Reading an antibody interface on a four-helix bundle

An aspartate on one helix of the target, a bacterial four-helix bundle protein, meets both chains of the starting antibody Fv through a salt bridge and hydrogen bonds. The structures and binding outcomes described here are all computed, not measured.

Target sequence: MRVWSGGVALAEAVYAATRTFPEDERFGLTSQLRRAAVSIPSNIAEGWGRGSRADYRRFVIVARGSLYEVETQLLLSHRFGFLAQEAYADLRNQTQALSRQLQAMVRSLSASPQSP

Starting design: VH: EVQLQESGPSLVKPSQTLSLTCSVTGDSVTSNSYSWIRKFPGNKLEYMGYIDPLGKTDYHPSLKSRISITRDTSKNQYYLQLNSVTTEDTATYYCARGALYYWGQGTSVTVSS VL: DIVLTQSPATLSVTPGDSVSLSCRASQSISQLLHWYQQKSHESPRLLIKYAKRLASGIPSRFSGSGSGTDFTLSINSVETEDFGMYFCQQIFENLTTFGGGTKLEIK

Here is the predicted structure of the unmutated complex.
């Protein structure tokens, strides 16, 4: 599943990028970024395990909300000097690609499906 | 699919202001950071600065007193203004989207009398 | 300012040769280094991300290695389309800098 794999890859990249954050941020932006990033693939997987398309779509929308949180926290990390411009730009590319995939998934789950 | 195109004068007189435009298609100018980079005769590259998605800028220290990077989100363009140019500002100027995966074609600018 | 020193300045080779281009940083930058190619009359093209990761669409004859202060771009069996300028870029600091470049030219 492409969107789930993209979420896992983004979480891995966030963990790698946050390793160089100041120790003072261990319970600040480091923790918040990692939690939000892990939430994306976690909610996709939870929704996949649900028994209705409406529930599945709801969890995908929650994953999209977590992605917006990651985007905000990446920008803040960059503005505070924890994340250099080129690393920020690369992670931004990843979040934007995943955003397009989640939007497409929400649209697909909103259509009238044939029963499985 | 992201395309960047520089435009502006190819000749500028010393002490004048160099003004360049980058037109962006296939992406929003607020979707990521956008940069200006120049290549001098002799193939030296200099990163001049960038504008981030929320409009914050940061500039090369040697240029801070005379550089400005701005944008117009309604036109999907961003701009370079370099004041008080000298012949040492003769270069090919590139606009680029971070992470520097997408570069414009470059525009050659000569500063001479 | 982090200074990147590229060597050699010019490297003359015959197609089919394998070559290595050096980039040395004035301080440790971990693996936060990119490599670019620029052919005549073209814009720079990203080759290698984060010292070792091949960029999308780049032939596998290109590879990168190094960490800390010493970095190498390797080209296995140079092809005629590989001649041009090669630049390293540090992305450790917010305001990135480039090396002085290595010109790869036909012998």
């Amino acid at each position: 599943m492409r969107v789930w794999s993209g979420g896992v890859a983004l979480a891995e990249a966030v963990y790698a990028a946050t390793r160089t954050f100041p120790e003072d941020e261990r319970f600040g932006l480091t923790s918040q970024l990692r939690r939000a990033a892990v939430s994306i693939p976690s909610n996709i997987a939870e929704g996949w395990g649900r028994g209705s398309r409406a529930d599945y779509r709801r969890f995908v929308i929650v994953a999209r909300g977590s992605l917006y949180e990651v985007e905000t926290q990446l920008l803040l990390s960059h503005r505070f000097g924890f994340l250099a411009q080129e690393a920020y730009a690369d992670l931004r590319n990843q979040t934007q690609a995943l955003s397009r995939q989640l939007q497409a998934m929400v649209r697909s789950l909103s259509a009238s499906p044939q029963s499985p | 699919e992201v395309q960047l195109q520089e435009s502006g004068p190819s000749l500028v007189k010393p002490s004048q202001t160099l003004s360049l435009t980058c037109s962006v298609t296939g992406d929003s100018v607020t979707s990521n950071s956008y940069s200006w980079i120049r290549k001098f005769p002799g193939n030296k590259l200099e990163y001049m600065g960038y504008i981030d998605p929320l409009g914050k800028t940061d500039y090369h220290p040697s240029l801070k007193s005379r550089i400005s990077i701005t944008r117009d989100t309604s036109k999907n363009q961003y701009y370079l203004q370099l004041n008080s140019v000298t012949t040492e500002d003769t270069a090919t100027y590139y606009c680029a989207r971070g992470a520097l995966y997408y570069w414009g074609q470059g525009t050659s600018v000569t500063v001479s009398s | 300012d982090i200074v990147l020193t590229q060597s050699p300045a010019t490297l003359s080779v015959t197609p089919g040769d394998s070559v290595s281009l050096s980039c040395r940083a004035s301080q440790s930058i971990s693996q936060l280094l990119h490599w670019y190619q620029q052919k005549s009359h073209e814009s720079p093209r990203l080759l290698i991300k984060y010292a070792k990761r091949l960029a999308s669409g780049i032939p596998s004859r290109f590879s990168g290695s190094g960490s800390g202060t010493d970095f190498t771009l390797s080209i296995n069996s140079v092809e005629t389309e590989d001649f041009g300028m090669y630049f390293c870029q540090q992305i450790f600091e917010n305001l990135t800098t480039f090396g002085g470049g290595t010109k790869l030219e036909i012998k």

That aspartate is target Asp90, and the starting interface extends along its helix from Gln85 to Gln96. Numbering is sequential along each chain and follows no antibody scheme. Binder residues are marked heavy-chain or light-chain, and all others belong to the target. Each variant is made from, and compared with, the baseline, meaning the best design so far.

1. Heavy-chain Ala99, in CDR-H3, rests against target Ala89 and Asp90. Does Ala99Arg strengthen or weaken the complex? Result: It greatly weakens the predicted complex, and the baseline stays. The variant cannot be placed reliably on the target, so its contacts are unknown. Arginine might seem a natural partner for Asp90, but there is probably too little room for it so close to the helix.

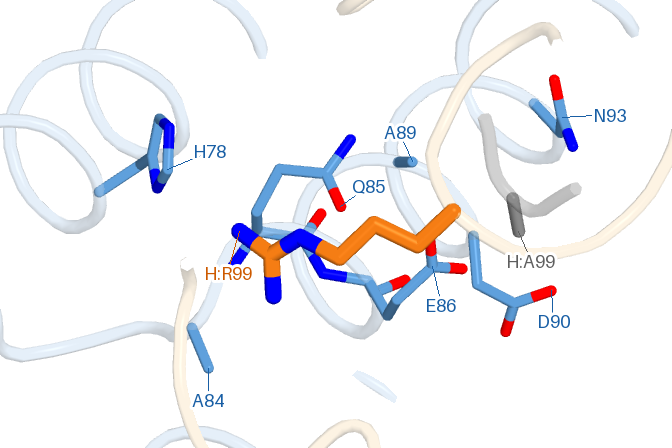
Heavy-chain Ala99Arg is overlaid near target Glu86, Ala89 and Asp90, with the old side chain gray, the new one orange and target residues blue. The close-ups each come from a single predicted structure, whose polar contacts are dashed; the discussion ignores those that don't recur across predictions.

2. Heavy-chain Asp52, in CDR-H2, forms a salt bridge with target Arg79. Can you tell whether Asp52Glu makes this a weaker binder? Result: Not weaker; it is predicted to be stronger, and becomes the baseline. The glutamate hydrogen-bonds to target His78 in place of the salt bridge, and light-chain Tyr50 gains contact with Ala16. One extra methylene keeps the charge but extends its reach, perhaps letting the antibody sit more comfortably.

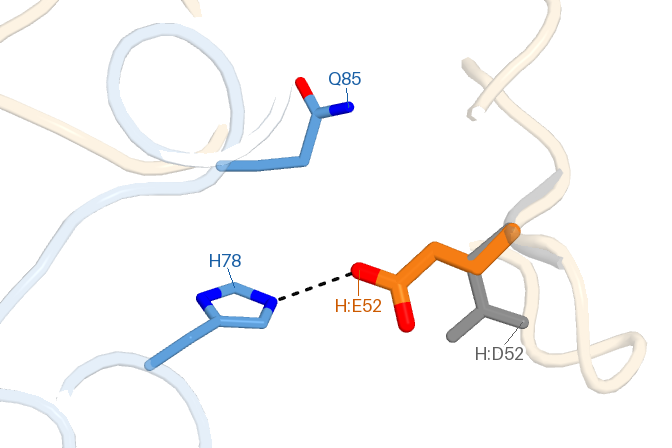
Heavy-chain Asp52Glu is overlaid beside target His78 and Gln85.

3. Light-chain Ile91, in CDR-L3, lies against target Glu86 and Ala87. Should Ile91Thr be avoided? Result: Yes, predicted binding drops sharply. No dependable binding geometry emerges. Threonine branches as isoleucine does, but it is shorter and polar, so the likely cost is lost nonpolar packing.

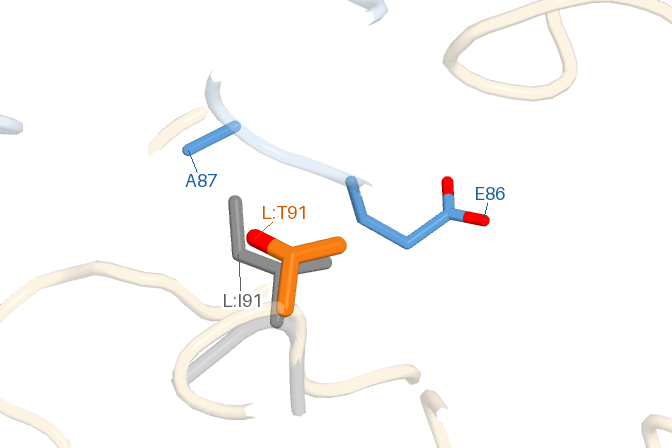
Light-chain Ile91Thr is overlaid beside target Glu86 and Ala87.

4. Light-chain Asn94, in CDR-L3, leans on target Gln85 and hydrogen-bonds to its backbone. Does Asn94Thr strengthen or weaken the complex? Result: It weakens the modelled complex. Threonine only grazes Ala84 and Gln85. Although it too can donate a hydrogen bond, its hydroxyl apparently lacks the reach or angle of the amide.

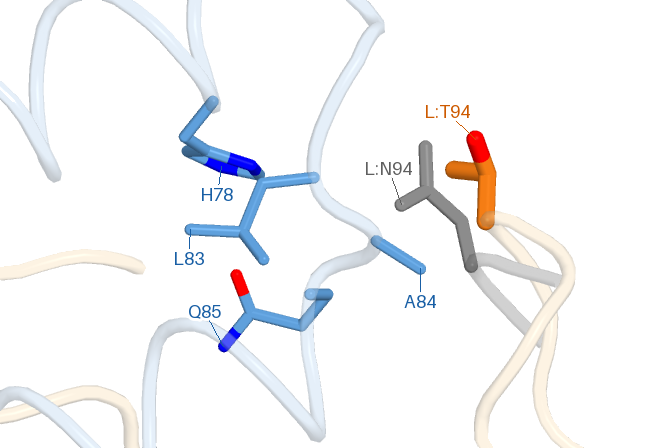
Light-chain Asn94Thr is shown with target Leu83, Ala84 and Gln85.

5. Heavy-chain Tyr50, in CDR-H2, presses against target Gln85. Would you expect Tyr50Leu to make a weaker binder? Result: Yes, a far weaker one is predicted. The variant has no convincing placement on the target. A broad, flat ring may support the glutamine in a way that branched leucine cannot.

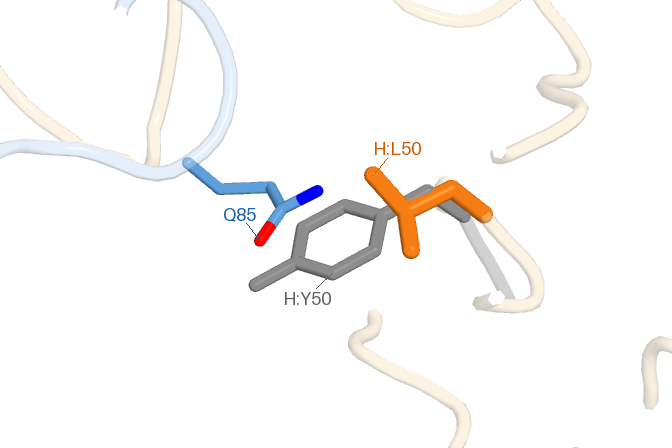
Heavy-chain Tyr50Leu is shown with target Gln85.

6. In CDR-L1, light-chain Gln31 hydrogen-bonds to target Arg19, and light-chain Leu32 brushes Ala16, Ala17 and Thr20. Light-chain Asn94 holds the Gln85 backbone. Should light-chain Gln31Lys/Leu32Trp/Asn94Lys be avoided? Result: Yes, computed binding falls steeply. No trustworthy structure results, and no single substitution can be blamed. A positive charge near Arg19, a bulky ring near the helix and removal of the amide beside Gln85 could each contribute.

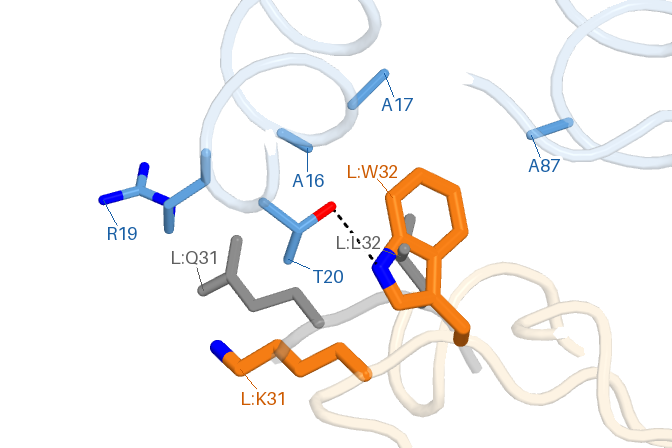
Light-chain Gln31Lys/Leu32Trp is shown with target Ala16, Ala17, Arg19 and Thr20.

7. Heavy-chain Ser33, in CDR-H1, hydrogen-bonds to target Gln85. Does Ser33Ala strengthen or weaken the complex? Result: It is predicted to weaken it. Alanine makes only faint contact with Gln85, and the bond from light-chain Gln31 to Arg19 also disappears. Since the substitution removes just a hydroxyl, that group probably helps position the antibody.

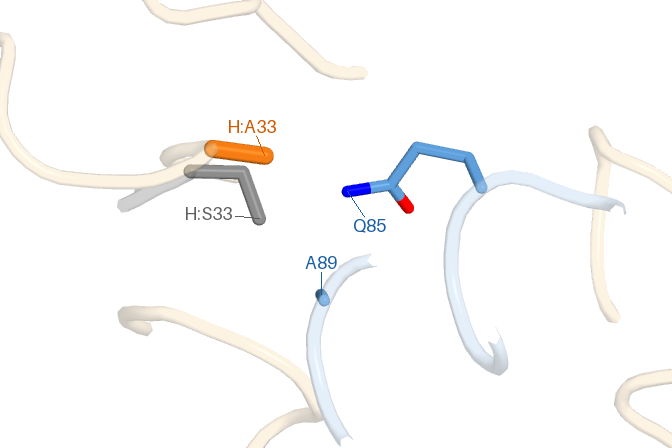
Heavy-chain Ser33Ala is shown with target Gln85 and Ala89.

8. Heavy-chain Ser33 bonds to target Gln85, and heavy-chain Leu100, in CDR-H3, sits against Glu86. Light-chain Tyr50, in CDR-L2, covers Ala13, Ala16 and Asp90 and hydrogen-bonds to the last. Might heavy-chain Ser33Arg/Leu100Ile with light-chain Tyr50His make a weaker binder? Result: Yes, expected binding is much weaker. The arrangement is too uncertain to assign new contacts. Disturbing the partners of Gln85, Glu86 and Asp90 together may be too much, though the individual effects cannot be separated.

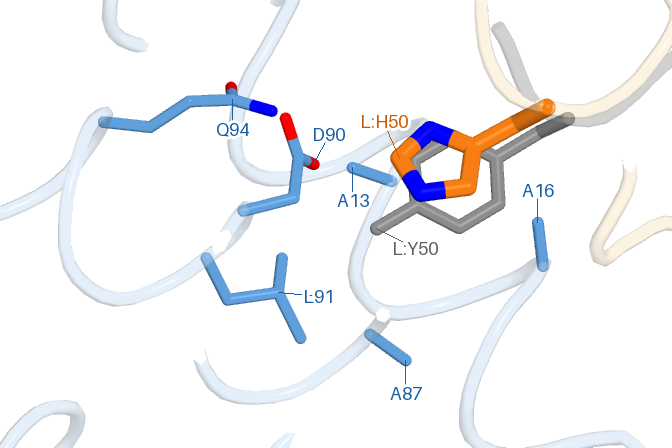
Light-chain Tyr50His is overlaid near target Ala13, Ala16 and Asp90.

9. Heavy-chain Gly98, in CDR-H3, lightly touches target Glu86, Ala89 and Asn93. Should Gly98Arg be avoided? Result: Yes, predicted binding drops a long way. Arginine lies along Asn93 and hydrogen-bonds to Gln96, but heavy-chain Ser31 loses its backbone bond to Gln96, and heavy-chain Asn32 loses its hold on Ala89. The long side chain may crowd the neighboring loop, so new contacts need not mean a net gain.

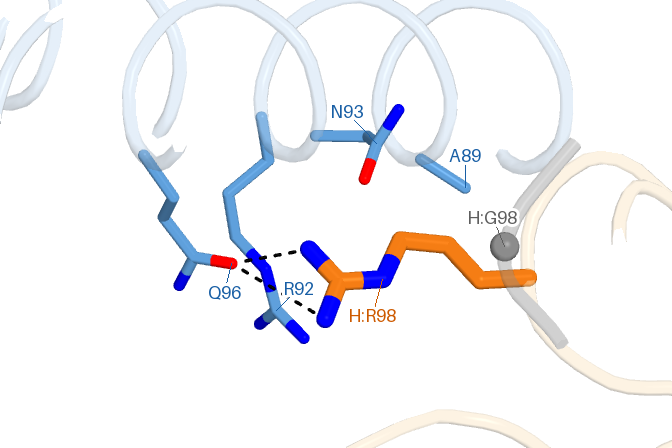
Heavy-chain Gly98Arg is shown with target Ala89, Arg92, Asn93 and Gln96.

10. Light-chain Phe92, in CDR-L3, rests on target Thr20. Does Phe92Trp strengthen or weaken the complex? Result: It does neither, with predicted binding about the same, so the baseline keeps phenylalanine. Tryptophan gives up the Thr20 contact and merely skims Ala84, which suggests that this particular packing is dispensable.

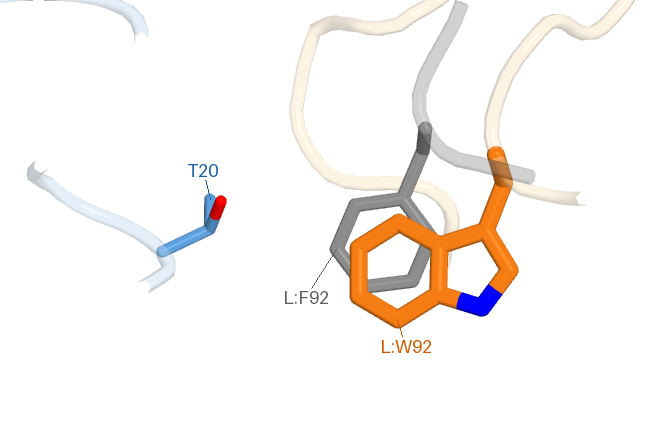
Light-chain Phe92Trp is shown with target Thr20.

11. Heavy-chain Gly98 still makes only glancing contact with target Glu86, Ala89 and Asn93. Can you tell whether Gly98Ser makes a weaker binder? Result: Not weaker; it is computed to be stronger, and becomes the baseline. Serine hydrogen-bonds to Glu86. Heavy-chain Asn32 trades its Ala89 contacts for a bond to Arg92, light-chain Asn94 adds a backbone bond to Gln85, and heavy-chain Ser31 loses its bond to Gln96. The arginine variant shows the same losses, so they alone cannot explain its outcome. A small polar group probably fits where a long, charged one does not.

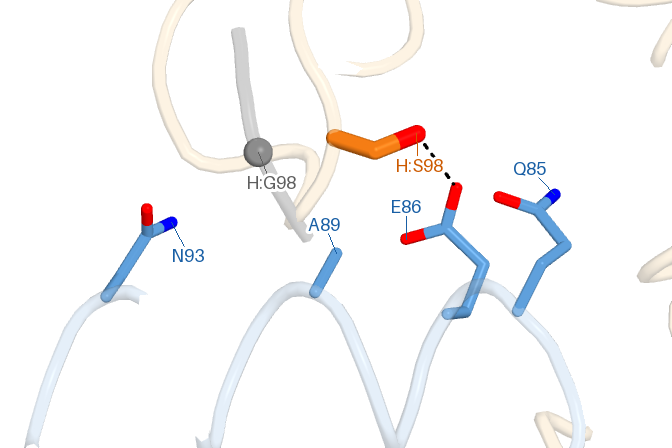
Heavy-chain Gly98Ser is shown with target Gln85, Glu86, Ala89 and Asn93.

12. Heavy-chain Leu54, in CDR-H2, just reaches target Arg79. Should Leu54Phe be avoided? Result: Not necessarily; it is predicted to be roughly neutral, and leucine stays. An aromatic ring can stack on arginine, but this one hardly meets Arg79 either, probably because it sits at the rim of the interface.

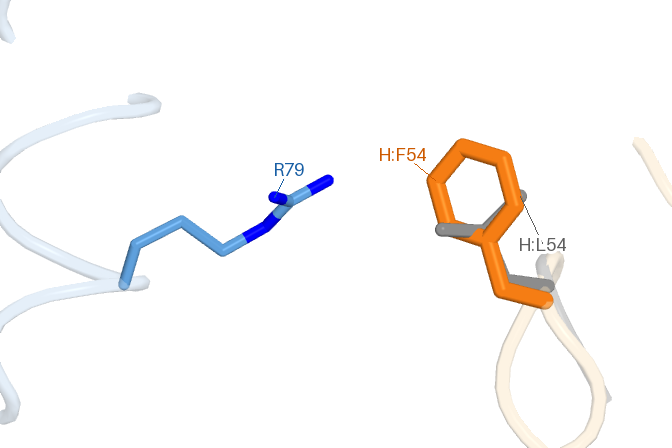
Heavy-chain Leu54Phe is shown with target Arg79.

13. Heavy-chain Asn32, in CDR-H1, hydrogen-bonds to target Arg92, heavy-chain Leu54 grazes Arg79, and heavy-chain Ser98 bonds to Glu86. Does Asn32Gly/Leu54Ile/Ser98Lys strengthen or weaken the complex? Result: It severely weakens the predicted complex. No reliable bound arrangement is found. Two hydrogen-bonding side chains are replaced, and lysine may be too long, as arginine seems to be there, but this variant isolates no cause.

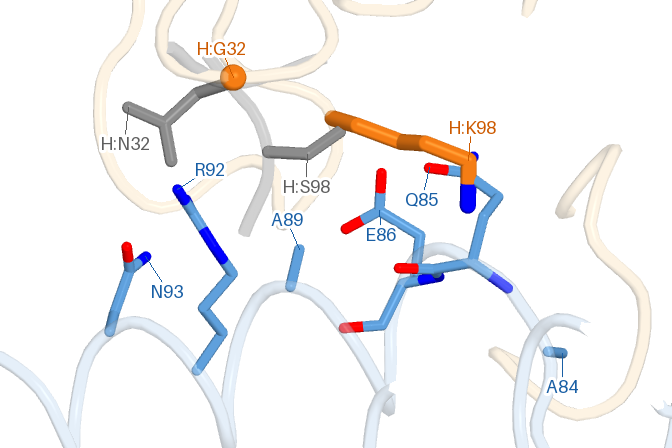
Heavy-chain Asn32Gly/Ser98Lys is overlaid near target Glu86, Ala89 and Arg92.

14. Heavy-chain Ser31, in CDR-H1, bonds through its backbone to target Arg92, and heavy-chain Ala99 rests on Ala89 and Asp90. Light-chain Arg53, in CDR-L2, lies against Glu12 in a salt bridge. Might heavy-chain Ser31Asp/Ala99Gly with light-chain Arg53Leu make a weaker binder? Result: Not weaker; predicted binding is in fact stronger, and all three enter the baseline. The aspartate keeps the backbone bond to Arg92, the glycine backbone bonds to Glu86, and the leucine settles against Glu12 and Ala13. Heavy-chain Tyr47, in the framework, gains a bond to Glu86, while heavy-chain Ser98 exchanges its Glu86 bond for a backbone bond to Asn93. Heavy-chain Arg97 loses its bond to Asn93, and light-chain Asn94 loses its added backbone bond to Gln85. Glycine may let the loop approach more closely, and leucine may suit the surface around Ala13, but the credit belongs to the set.

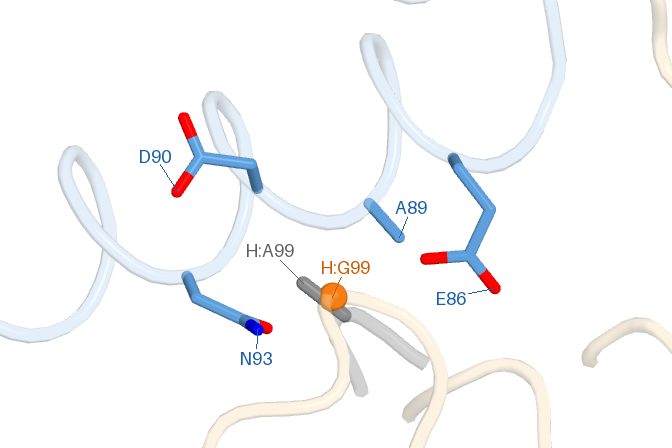
Heavy-chain Ala99Gly is shown with target Glu86, Ala89, Asp90 and Asn93.

15. Heavy-chain Pro53, in CDR-H2, has no consistent contact with the target in this baseline. Should Pro53Glu be avoided? Result: Not necessarily; computed binding is about equal, and proline stays. Glutamate lies against Arg92 and forms a salt bridge with it, and heavy-chain Ser33 gains a bond to Gln85. These contacts do not explain the lack of improvement, although exposed salt bridges often barely repay the cost of displacing water.

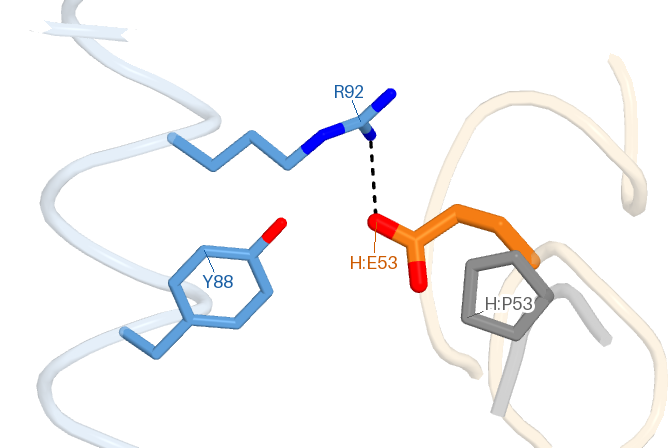
Heavy-chain Pro53Glu is shown with target Tyr88 and Arg92.

The best design overall is variant 14, which carries heavy-chain Ser31Asp/Asp52Glu/Gly98Ser/Ala99Gly and light-chain Arg53Leu. It is predicted to bind far better than the starting design, and its interface is modelled with confidence.

Final design: VH: EVQLQESGPSLVKPSQTLSLTCSVTGDSVTDNSYSWIRKFPGNKLEYMGYIEPLGKTDYHPSLKSRISITRDTSKNQYYLQLNSVTTEDTATYYCARSGLYYWGQGTSVTVSS VL: DIVLTQSPATLSVTPGDSVSLSCRASQSISQLLHWYQQKSHESPRLLIKYAKLLASGIPSRFSGSGSGTDFTLSINSVETEDFGMYFCQQIFENLTTFGGGTKLEIK

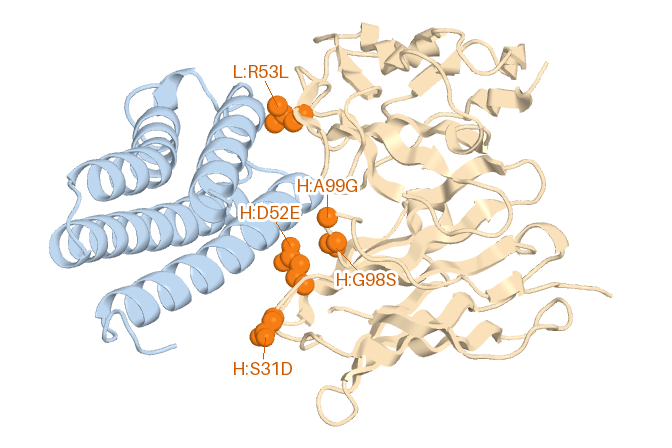
The whole final complex is shown with the target pale blue, the binder pale orange and the side chains that differ from the start as orange spheres.

The predictions favor a binder that closely surrounds target Gln85, Glu86 and Asp90. Around Gln85, they favor an aromatic ring at heavy-chain 50, a small hydroxyl at heavy-chain 33 and an amide at light-chain 94, with heavy-chain Glu52 reaching nearby His78. Around Glu86, they favor nonpolar bulk at light-chain 91 and compact residues at heavy-chain 98 and 99, supported by heavy-chain Tyr47 and Leu100. Asp90 pairs with light-chain Lys49 and Tyr50, though neither is tested alone.

Light-chain 92 and heavy-chain 53 and 54 tolerate the substitutions tried, without predicted gain. The predictions argue against long, positively charged side chains at heavy-chain 98 and 99, despite the target's nearby acids, and against trimming the side chains that already fit around Gln85 or the isoleucine beside Glu86.